Biochemist: How does a small protein hold a surface that mixes positive charge, polar groups and exposed greasy patches? Charges want partners, greasy patches want cover, and a side chain that suits one can offend the other. Our target is the HTH-type transcriptional repressor AseR from Actinomycetota, a DNA-binding protein, and our binder is a nanobody, a single antibody domain that grips with three loops, CDR1 to CDR3.
Target sequence: MATTLHVTDITASAVACCAPLVKEPMTQVDAEKVATTLKALADPARLRLLSIVAASQDQEACVCDLIEPIGLSQPTVSHHLRVLTQAGFLSRSKRGTWAYYRLQPDALAAVTTLLSI
Starting nanobody: QVQLQESGGGSVQAGGSLRLSCVASGSIGTILATDWYRQAPGKQRELVAGIESEGLPIYGDFVKGRFTISRDNAKNTVYLQMDSLKPEDTAVYYCAAEVFSPEEGWLDYWGHGTQVTVSS

Modelled complex:
Amino acid sequence: MATTLHVTDITASAVACCAPLVKEPMTQVDAEKVATTLKALADPARLRLLSIVAASQDQEACVCDLIEPIGLSQPTVSHHLRVLTQAGFLSRSKRGTWAYYRLQPDALAAVTTLLSI
Amino acid sequence: QVQLQESGGGSVQAGGSLRLSCVASGSIGTILATDWYRQAPGKQRELVAGIESEGLPIYGDFVKGRFTISRDNAKNTVYLQMDSLKPEDTAVYYCAAEVFSPEEGWLDYWGHGTQVTVSS
């Protein structure tokens, strides 16, 4: 189901990182995009958030279920989720009065492909 | 419930500047982030800039360096200073806020938009 969402630009950034490192030298532009993407994963709270969402039913979680396990304030959880969403690892939707975050497996697969030897 | 009101749009010649304002009012919980988006006719809505309650601003790749987002918490106002405007910046600019309250949830609110027109 398609909704009018704000994350189109973020998804395009994640797609740019699909080529394996061993195939050919990375351009400067691609290195910058890949580095931004990898930096989004380089944080303990973000790795924990991502793992909780990935382990949830349908790989989707309500933000209401993310706050307590992480033990951080609402603004801090919001910040981390925005970083992950902007890097293309999560998508955001609303159901009723709550935000839901769903894992984007294509973004993780792109990182896995990049790092394959 | 939160209302967002944009102002400061208008017409300007290329190379000029505009300052947009987004004022939040109403029954405000915690504003987690405020963003500016734009939409040109026939194009998808795209992020221009965002500012969180804590942390550094973010910018869309195409507007970074020419625009500056800032916040005045005393006035519940977020500003977008737009310098070195180009005809390609012509669009409706929307303010959006991510808000949390224990009673209402985790919601997005949108303003009605303000037109920016840049002529060559």

Structural biologist: Numbers count straight along each chain, not by an antibody scheme. Nothing here has been measured in a laboratory: the structures and the effects on binding are all computed predictions. The starting design is our first baseline.

Biochemist: The first step is in CDR3, with two swaps: glutamate 104 to aspartate and leucine 107 to lysine. What happens?

Structural biologist: Together they are predicted to diminish binding strongly, so the baseline stays. Before, the backbone of Glu104 hydrogen-bonds to the target's Thr97, and Leu107 rests against the same residue. The variant has no reliable modelled pose, so its contacts can't be read. Trading a greasy side chain for a charged one may hurt at 107, but the pair doesn't separate the two effects.

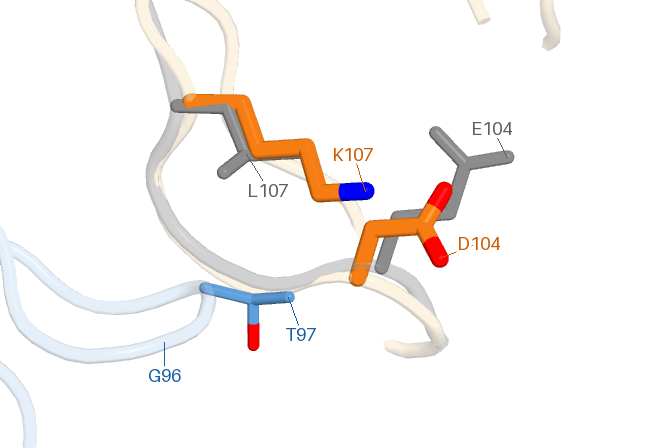
Glutamate 104 to aspartate and leucine 107 to lysine near the target's Gly96 and Thr97, with the old side chains gray, the new ones orange and the target blue, the variant laid onto the earlier design's pose. Throughout, dashed lines are the polar contacts of just the one model drawn; some don't hold up in repeat predictions, and the text doesn't count them.

Biochemist: Next, CDR2: glutamate 52 to aspartate. Glu52 hydrogen-bonds to the target's His79 and forms a salt bridge with its Arg82. Does a shorter acid still serve?

Structural biologist: It does better: predicted affinity is higher, and Asp52 joins the baseline. It keeps the hydrogen bond to His79 but gives up Arg82, which the binder's Asp35 still pairs with. Nearby, Glu54 and Leu56 now touch His79, and Ile58 reaches Gln86. Perhaps the smaller side chain lets its neighbors settle closer.

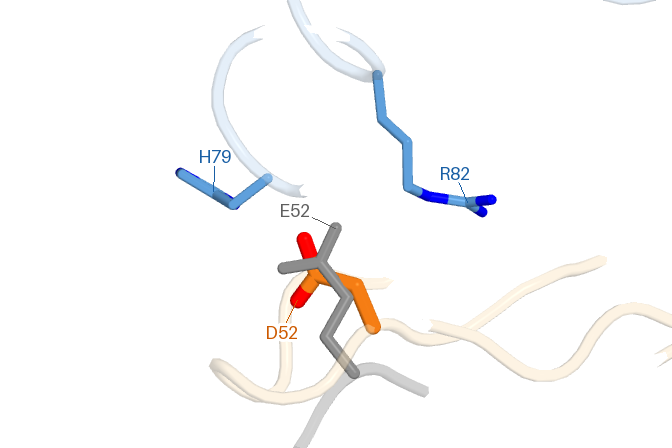
Glutamate 52 to aspartate, beside the target's His79 and Arg82.

Biochemist: Now leucine 32 to isoleucine in CDR1, with glutamate 98 to glutamine in CDR3. One swap changes shape, the other removes a charge.

Structural biologist: By the model, this pair is much less likely to bind, and it is dropped. In the baseline, Leu32 lies against the target's Gln74, Pro75 and Ser78, while Glu98 hydrogen-bonds to Ser78 and pairs with Arg92. The variant's pose is too uncertain to interpret. Glutamine can't form a salt bridge, which is a plausible cause, but isoleucine may share the blame.

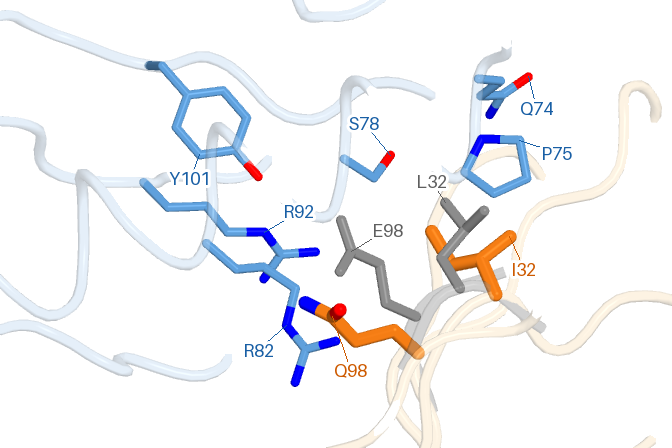
Leucine 32 to isoleucine and glutamate 98 to glutamine, with the target's Gln74, Pro75, Ser78, Arg82, Arg92 and Tyr101.

Biochemist: Leucine 56 to tyrosine, in CDR2, brings in a larger, aromatic side chain. Leu56 sits on the target's His79.

Structural biologist: The score barely moves, so the baseline keeps Leu56. Tyr56 still covers His79 and also reaches Val83. The added contact is real in the model, yet it isn't matched by a predicted gain.

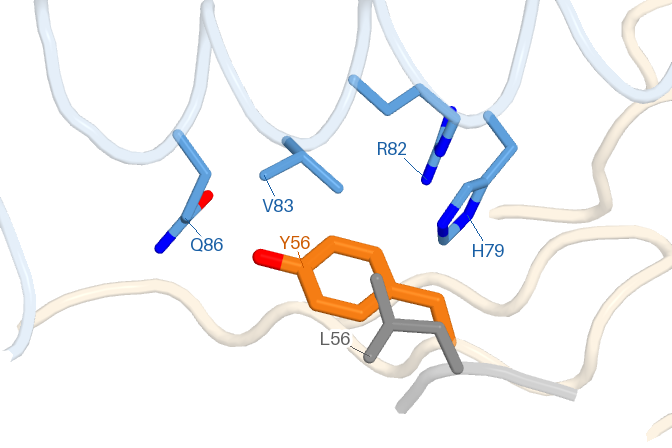
Leucine 56 to tyrosine, with the target's His79, Arg82, Val83 and Gln86.

Biochemist: The same position again, leucine 56 to isoleucine, joined by aspartate 108 to tyrosine in CDR3. Asp108 forms a salt bridge with the target's Arg92.

Structural biologist: The modelled interface deteriorates, and neither swap is kept. Ile56 still touches His79. Tyr108 hydrogen-bonds to Arg92, lies against Lys94 and Thr97, and pairs backbone to backbone with Thr97. But the salt bridges from Asp108 and Glu98 to Arg92 are gone, with only Asp35 now pairing there, and Asp52 and Glu54 leave His79. Lost negative charge beside a basic patch may outweigh the new contacts.

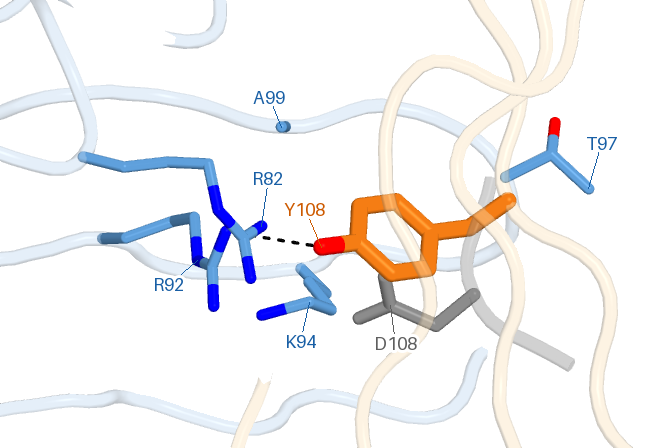
Aspartate 108 to tyrosine, among the target's Arg82, Arg92, Lys94, Thr97 and Ala99.

Biochemist: Leucine 32 to tyrosine, then, with glycine 105 to serine in CDR3. Gly105 only grazes the target's Thr97 and Trp98.

Structural biologist: Predicted affinity is far lower, so both are rejected. No trustworthy pose shows where Tyr32 or Ser105 would go. Tyrosine is bulkier and more polar than the leucine that lies on Gln74, Pro75 and Ser78, so a poor fit is possible, but Ser105 could also contribute.

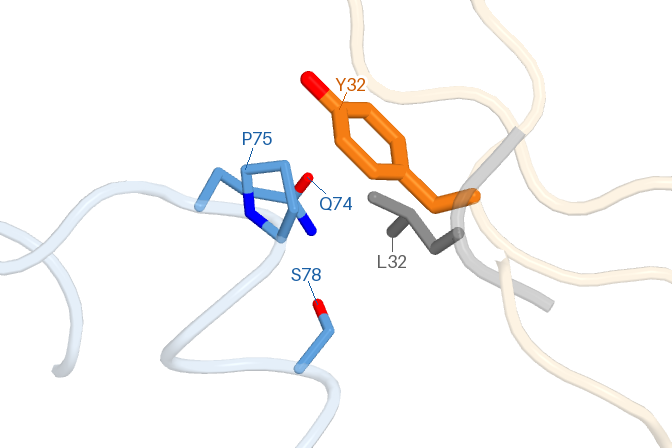
Leucine 32 to tyrosine, near the target's Gln74, Pro75 and Ser78.

Biochemist: What about alanine 33 to tyrosine in CDR1 with isoleucine 58 to glutamate in CDR2? Ala33 touches the target's Arg82, and Ile58 touches Gln86.

Structural biologist: This variant is heavily inferior by the score, and the baseline is unchanged. Its pose is again unreliable. Glutamate puts a charge where a greasy side chain sat, which may be costly, though the new tyrosine arrives at the same time.

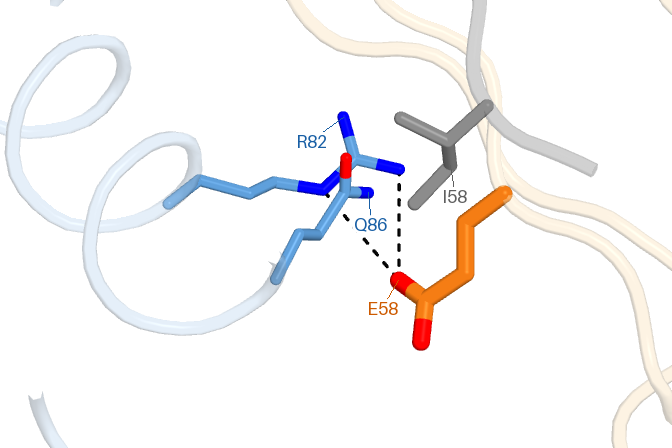
Isoleucine 58 to glutamate, with the target's Arg82 and Gln86.

Biochemist: Two CDR1 swaps follow: leucine 32 to tyrosine and aspartate 35 to glutamate. The second keeps the charge but lengthens the side chain.

Structural biologist: They are predicted to diminish binding by a wide margin, and the baseline holds. Asp35 forms a salt bridge with the target's Arg82; whether Glu35 would, the uncertain model can't say. The longer acid may fit badly, but Tyr32 clouds the reading.

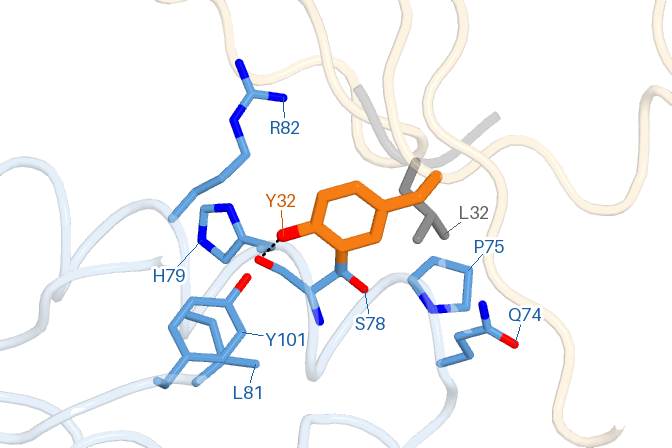
Leucine 32 to tyrosine, with the target's Gln74, Pro75, Ser78, His79, Leu81, Arg82 and Tyr101.

Biochemist: Aspartate 35 to serine removes that charge altogether. It comes with glutamate 54 to aspartate in CDR2, where Glu54 hydrogen-bonds to the target's Thr76 and touches His79.

Structural biologist: The model makes this pair much less likely to bind, so neither is carried forward. Serine can't replace the salt bridge to Arg82, a likely part of the trouble. The shortened acid at 54 may matter too, and there is no dependable pose to settle it.

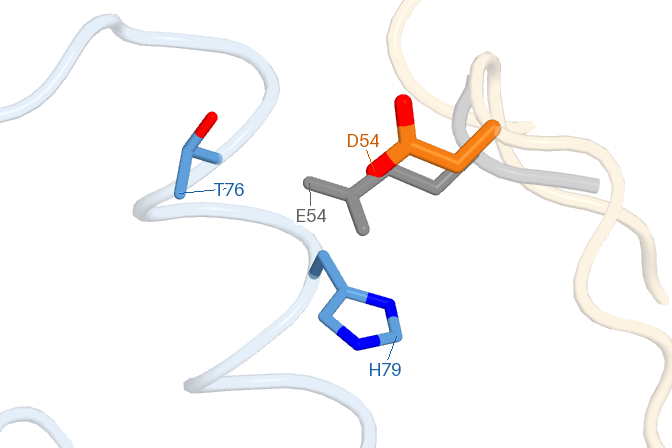
Glutamate 54 to aspartate near the target's Thr76 and His79, with the variant laid onto the earlier design's pose.

Biochemist: Now alanine 33 to tyrosine and leucine 56 to tyrosine together. Each has appeared before, in other company.

Structural biologist: The modelled interface improves, and both tyrosines enter the baseline. Tyr33's side chain hydrogen-bonds to the backbone of the target's Ser78 and covers Ser78 and Arg82. Tyr56 spans His79, Arg82 and Val83. Glu98 trades its hydrogen bond to Ser78 for a salt bridge with Lys94. Large side chains that are both aromatic and polar seem to suit this mixed helix surface. Tyr56 alone made little difference, so the gain depends on Tyr33 or on the pairing.

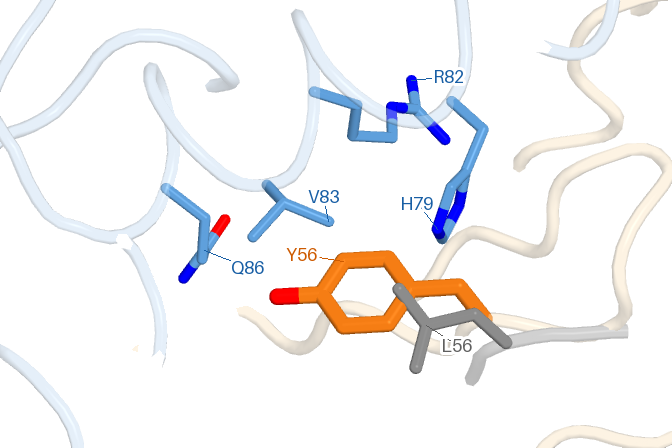
Leucine 56 to tyrosine, with the target's His79, Arg82, Val83 and Gln86.

Biochemist: Tyrosine 33 to glutamate offers Arg82 an acid instead. With it comes phenylalanine 100 to histidine in CDR3, where Phe100 lies on the target's Gln74 and Trp98.

Structural biologist: Predicted affinity drops sharply, and the baseline stands. Glu33 does form a salt bridge with Arg82, as does Asp52, but Asp35 loses its own and Glu98 lets go of Lys94. His100 hydrogen-bonds to Gln74 but leaves Trp98. The whole pose shifts, so crowding acids around one arginine may simply reshuffle the partners.

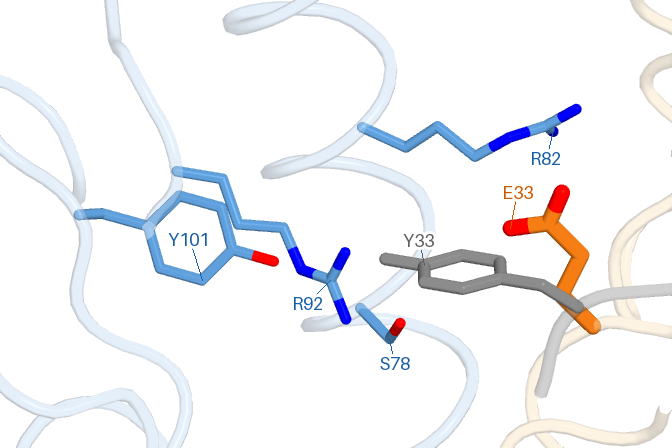
Tyrosine 33 to glutamate, with the target's Ser78, Arg82, Arg92 and Tyr101.

Biochemist: Leucine 32 to aspartate and tyrosine 33 to asparagine make CDR1 more polar. Can hydrogen bonds stand in for greasy contact?

Structural biologist: Not here: the pair is inferior by the score, and the baseline remains. Asp32 hydrogen-bonds to the target's Gln74 and Ser78 but no longer covers Pro75. Asn33 touches Arg82 without Tyr33's hold on Ser78. The lost nonpolar and aromatic surface probably costs more than the new hydrogen bonds return.

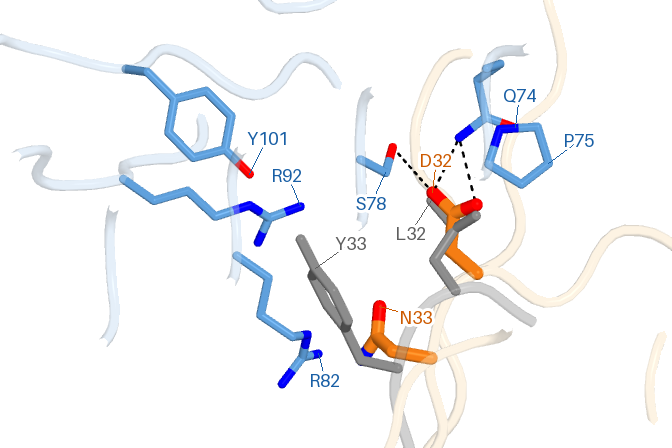
Leucine 32 to aspartate and tyrosine 33 to asparagine, with the target's Gln74, Pro75, Ser78, Arg82, Arg92 and Tyr101.

Biochemist: Tyrosine 56 to threonine tests that ring by itself.

Structural biologist: Binding is predicted to suffer badly, so Tyr56 stays. Thr56 touches only His79, losing Arg82 and Val83, and Glu98 loses its salt bridge with Lys94. Threonine is probably too small to cover this stretch of helix.

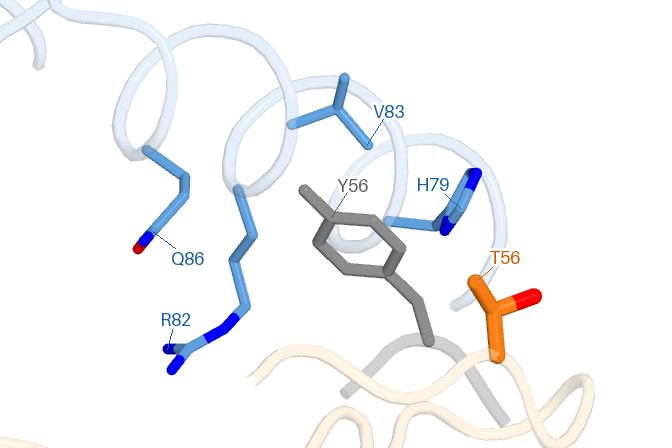
Tyrosine 56 to threonine, with the target's His79, Arg82, Val83 and Gln86.

Biochemist: Phenylalanine 100 to leucine keeps the side chain greasy but drops the ring.

Structural biologist: It comes out about level, and the baseline keeps Phe100. Leu100 still covers Gln74 and Trp98, adds Val63, and its backbone hydrogen-bonds to Gln74. A nonpolar side chain appears to be enough here, aromatic or not.

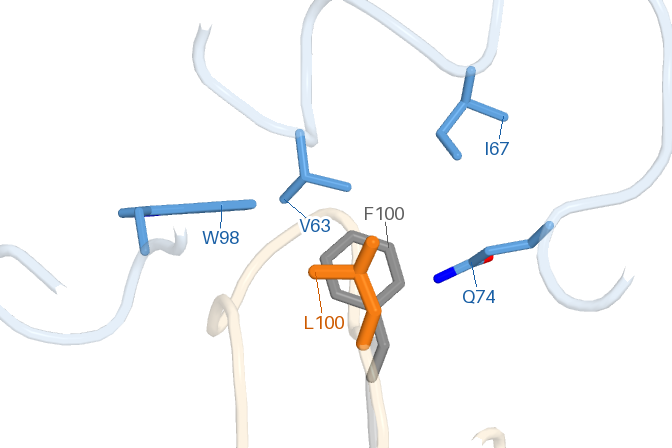
Phenylalanine 100 to leucine, with the target's Val63, Ile67, Gln74 and Trp98.

Biochemist: Tyrosine 33 to threonine is paired with tryptophan 106 to leucine in CDR3. Trp106 spreads over the target's Val63, Arg92, Lys94, Thr97, Trp98 and Ala99.

Structural biologist: The score hardly changes, so neither swap is adopted. Leu106 keeps the backbone pairing with Thr97 but covers only Trp98 and Ala99. Thr33 keeps Arg82 and loses Ser78. The pose shifts as well, and the lost contacts don't explain why the prediction holds steady.

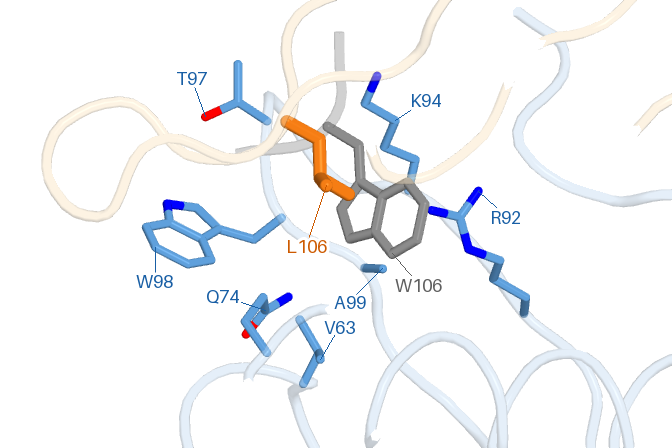
Tryptophan 106 to leucine, with the target's Val63, Gln74, Arg92, Lys94, Thr97, Trp98 and Ala99.

Biochemist: Another pair in CDR3: glutamate 104 to arginine and tryptophan 106 to histidine.

Structural biologist: This one is predicted to boost binding, and both swaps enter the baseline. His106 still covers Val63, Trp98 and Ala99, keeps its backbone pairing with Thr97 and gains a backbone hydrogen bond to Lys94. Arg104 retains the backbone hydrogen bond to Thr97, and Leu107 touches Thr97 again. Histidine may suit this mixed patch by being smaller and more polar than tryptophan while still aromatic. No side-chain contact explains what Arg104 adds, if anything.

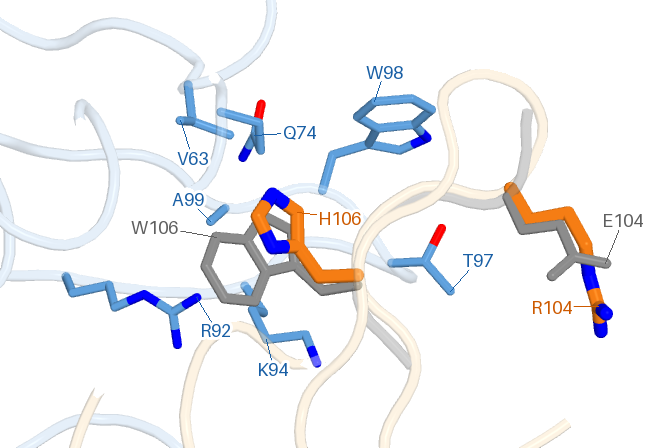
Glutamate 104 to arginine and tryptophan 106 to histidine, with the target's Val63, Gln74, Arg92, Lys94, Thr97, Trp98 and Ala99.

Biochemist: Leucine 32 to proline, on its own?

Structural biologist: The model finds it far less likely to bind, so Leu32 stays. There is no confident placement to inspect. Proline is nonpolar too, so greasiness alone isn't sufficient; its smaller, more rigid side chain may not fill the place beside Gln74, Pro75 and Ser78.

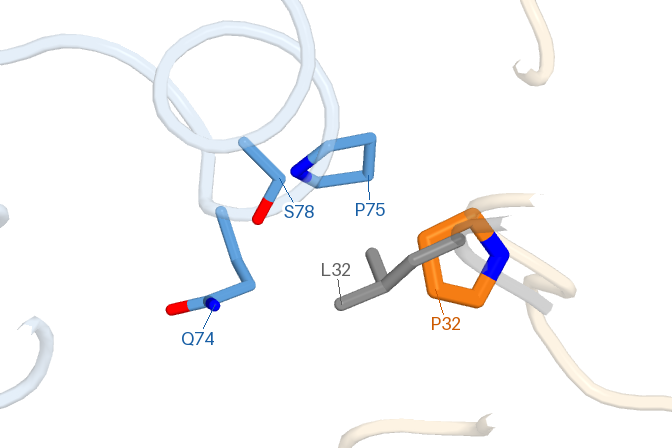
Leucine 32 to proline near the target's Gln74, Pro75 and Ser78, with the variant laid onto the earlier design's pose.

Biochemist: And proline 102 to lysine, in CDR3? Pro102 sits at the edge, hardly meeting the target's Trp98.

Structural biologist: Essentially no change, so Pro102 remains. Lys102 meets Trp98 just as lightly, and a side chain with so little contact has little to gain or lose.

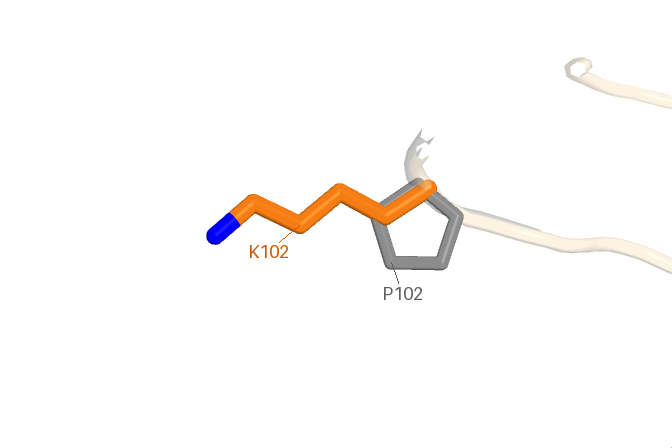
Proline 102 to lysine, with no target residue close enough to be drawn.

Biochemist: Which design is the overall best, then?

Structural biologist: The baseline from the arginine 104 and histidine 106 step, which also carries Asp52, Tyr33 and Tyr56. It is predicted to bind far better than the starting design.
Final nanobody: QVQLQESGGGSVQAGGSLRLSCVASGSIGTILYTDWYRQAPGKQRELVAGIDSEGYPIYGDFVKGRFTISRDNAKNTVYLQMDSLKPEDTAVYYCAAEVFSPERGHLDYWGHGTQVTVSS

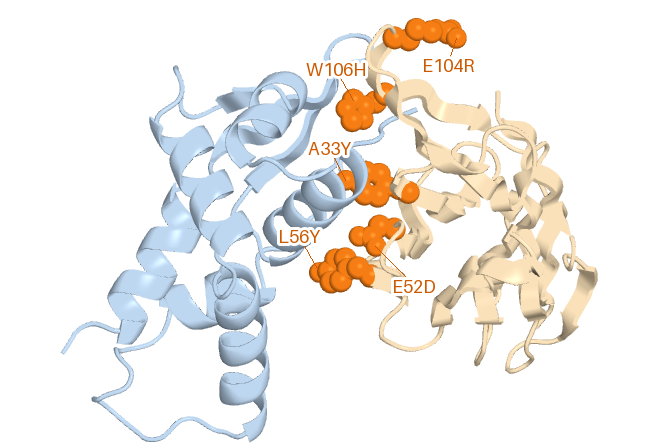
The whole final complex, with the target pale blue, the binder pale orange and the side chains that differ from the start as orange spheres.

Biochemist: So what does this target want from a binder?

Structural biologist: The predictions favor acids matched to its basic residues. In the final model, Asp35 pairs with Arg82, Glu98 with Arg92 and Asp108 with Lys94, while Asp52 hydrogen-bonds to His79. Swaps at 35, 98 and 108 all scored worse, but always in pairs, so their individual weight is unsettled. More acid isn't automatically better, as the Glu33 pair suggests.

Biochemist: And the uncharged positions?

Structural biologist: Keep Leu32 against Gln74, Pro75 and Ser78: no replacement tried there helped, though only proline was tested alone. Tyr56 should stay large and aromatic now that Tyr33 is beside it; threonine was costly. Tyr33 looks useful, but threonine held level alongside Leu106. Position 100 accepts phenylalanine or leucine. At 106, histidine looks promising with Arg104, and the backbone pairing with Thr97 is worth preserving. The predictions also advise caution with charge at 58 and 107, where the swaps tried fell in losing pairs. Position 102 seems free to vary.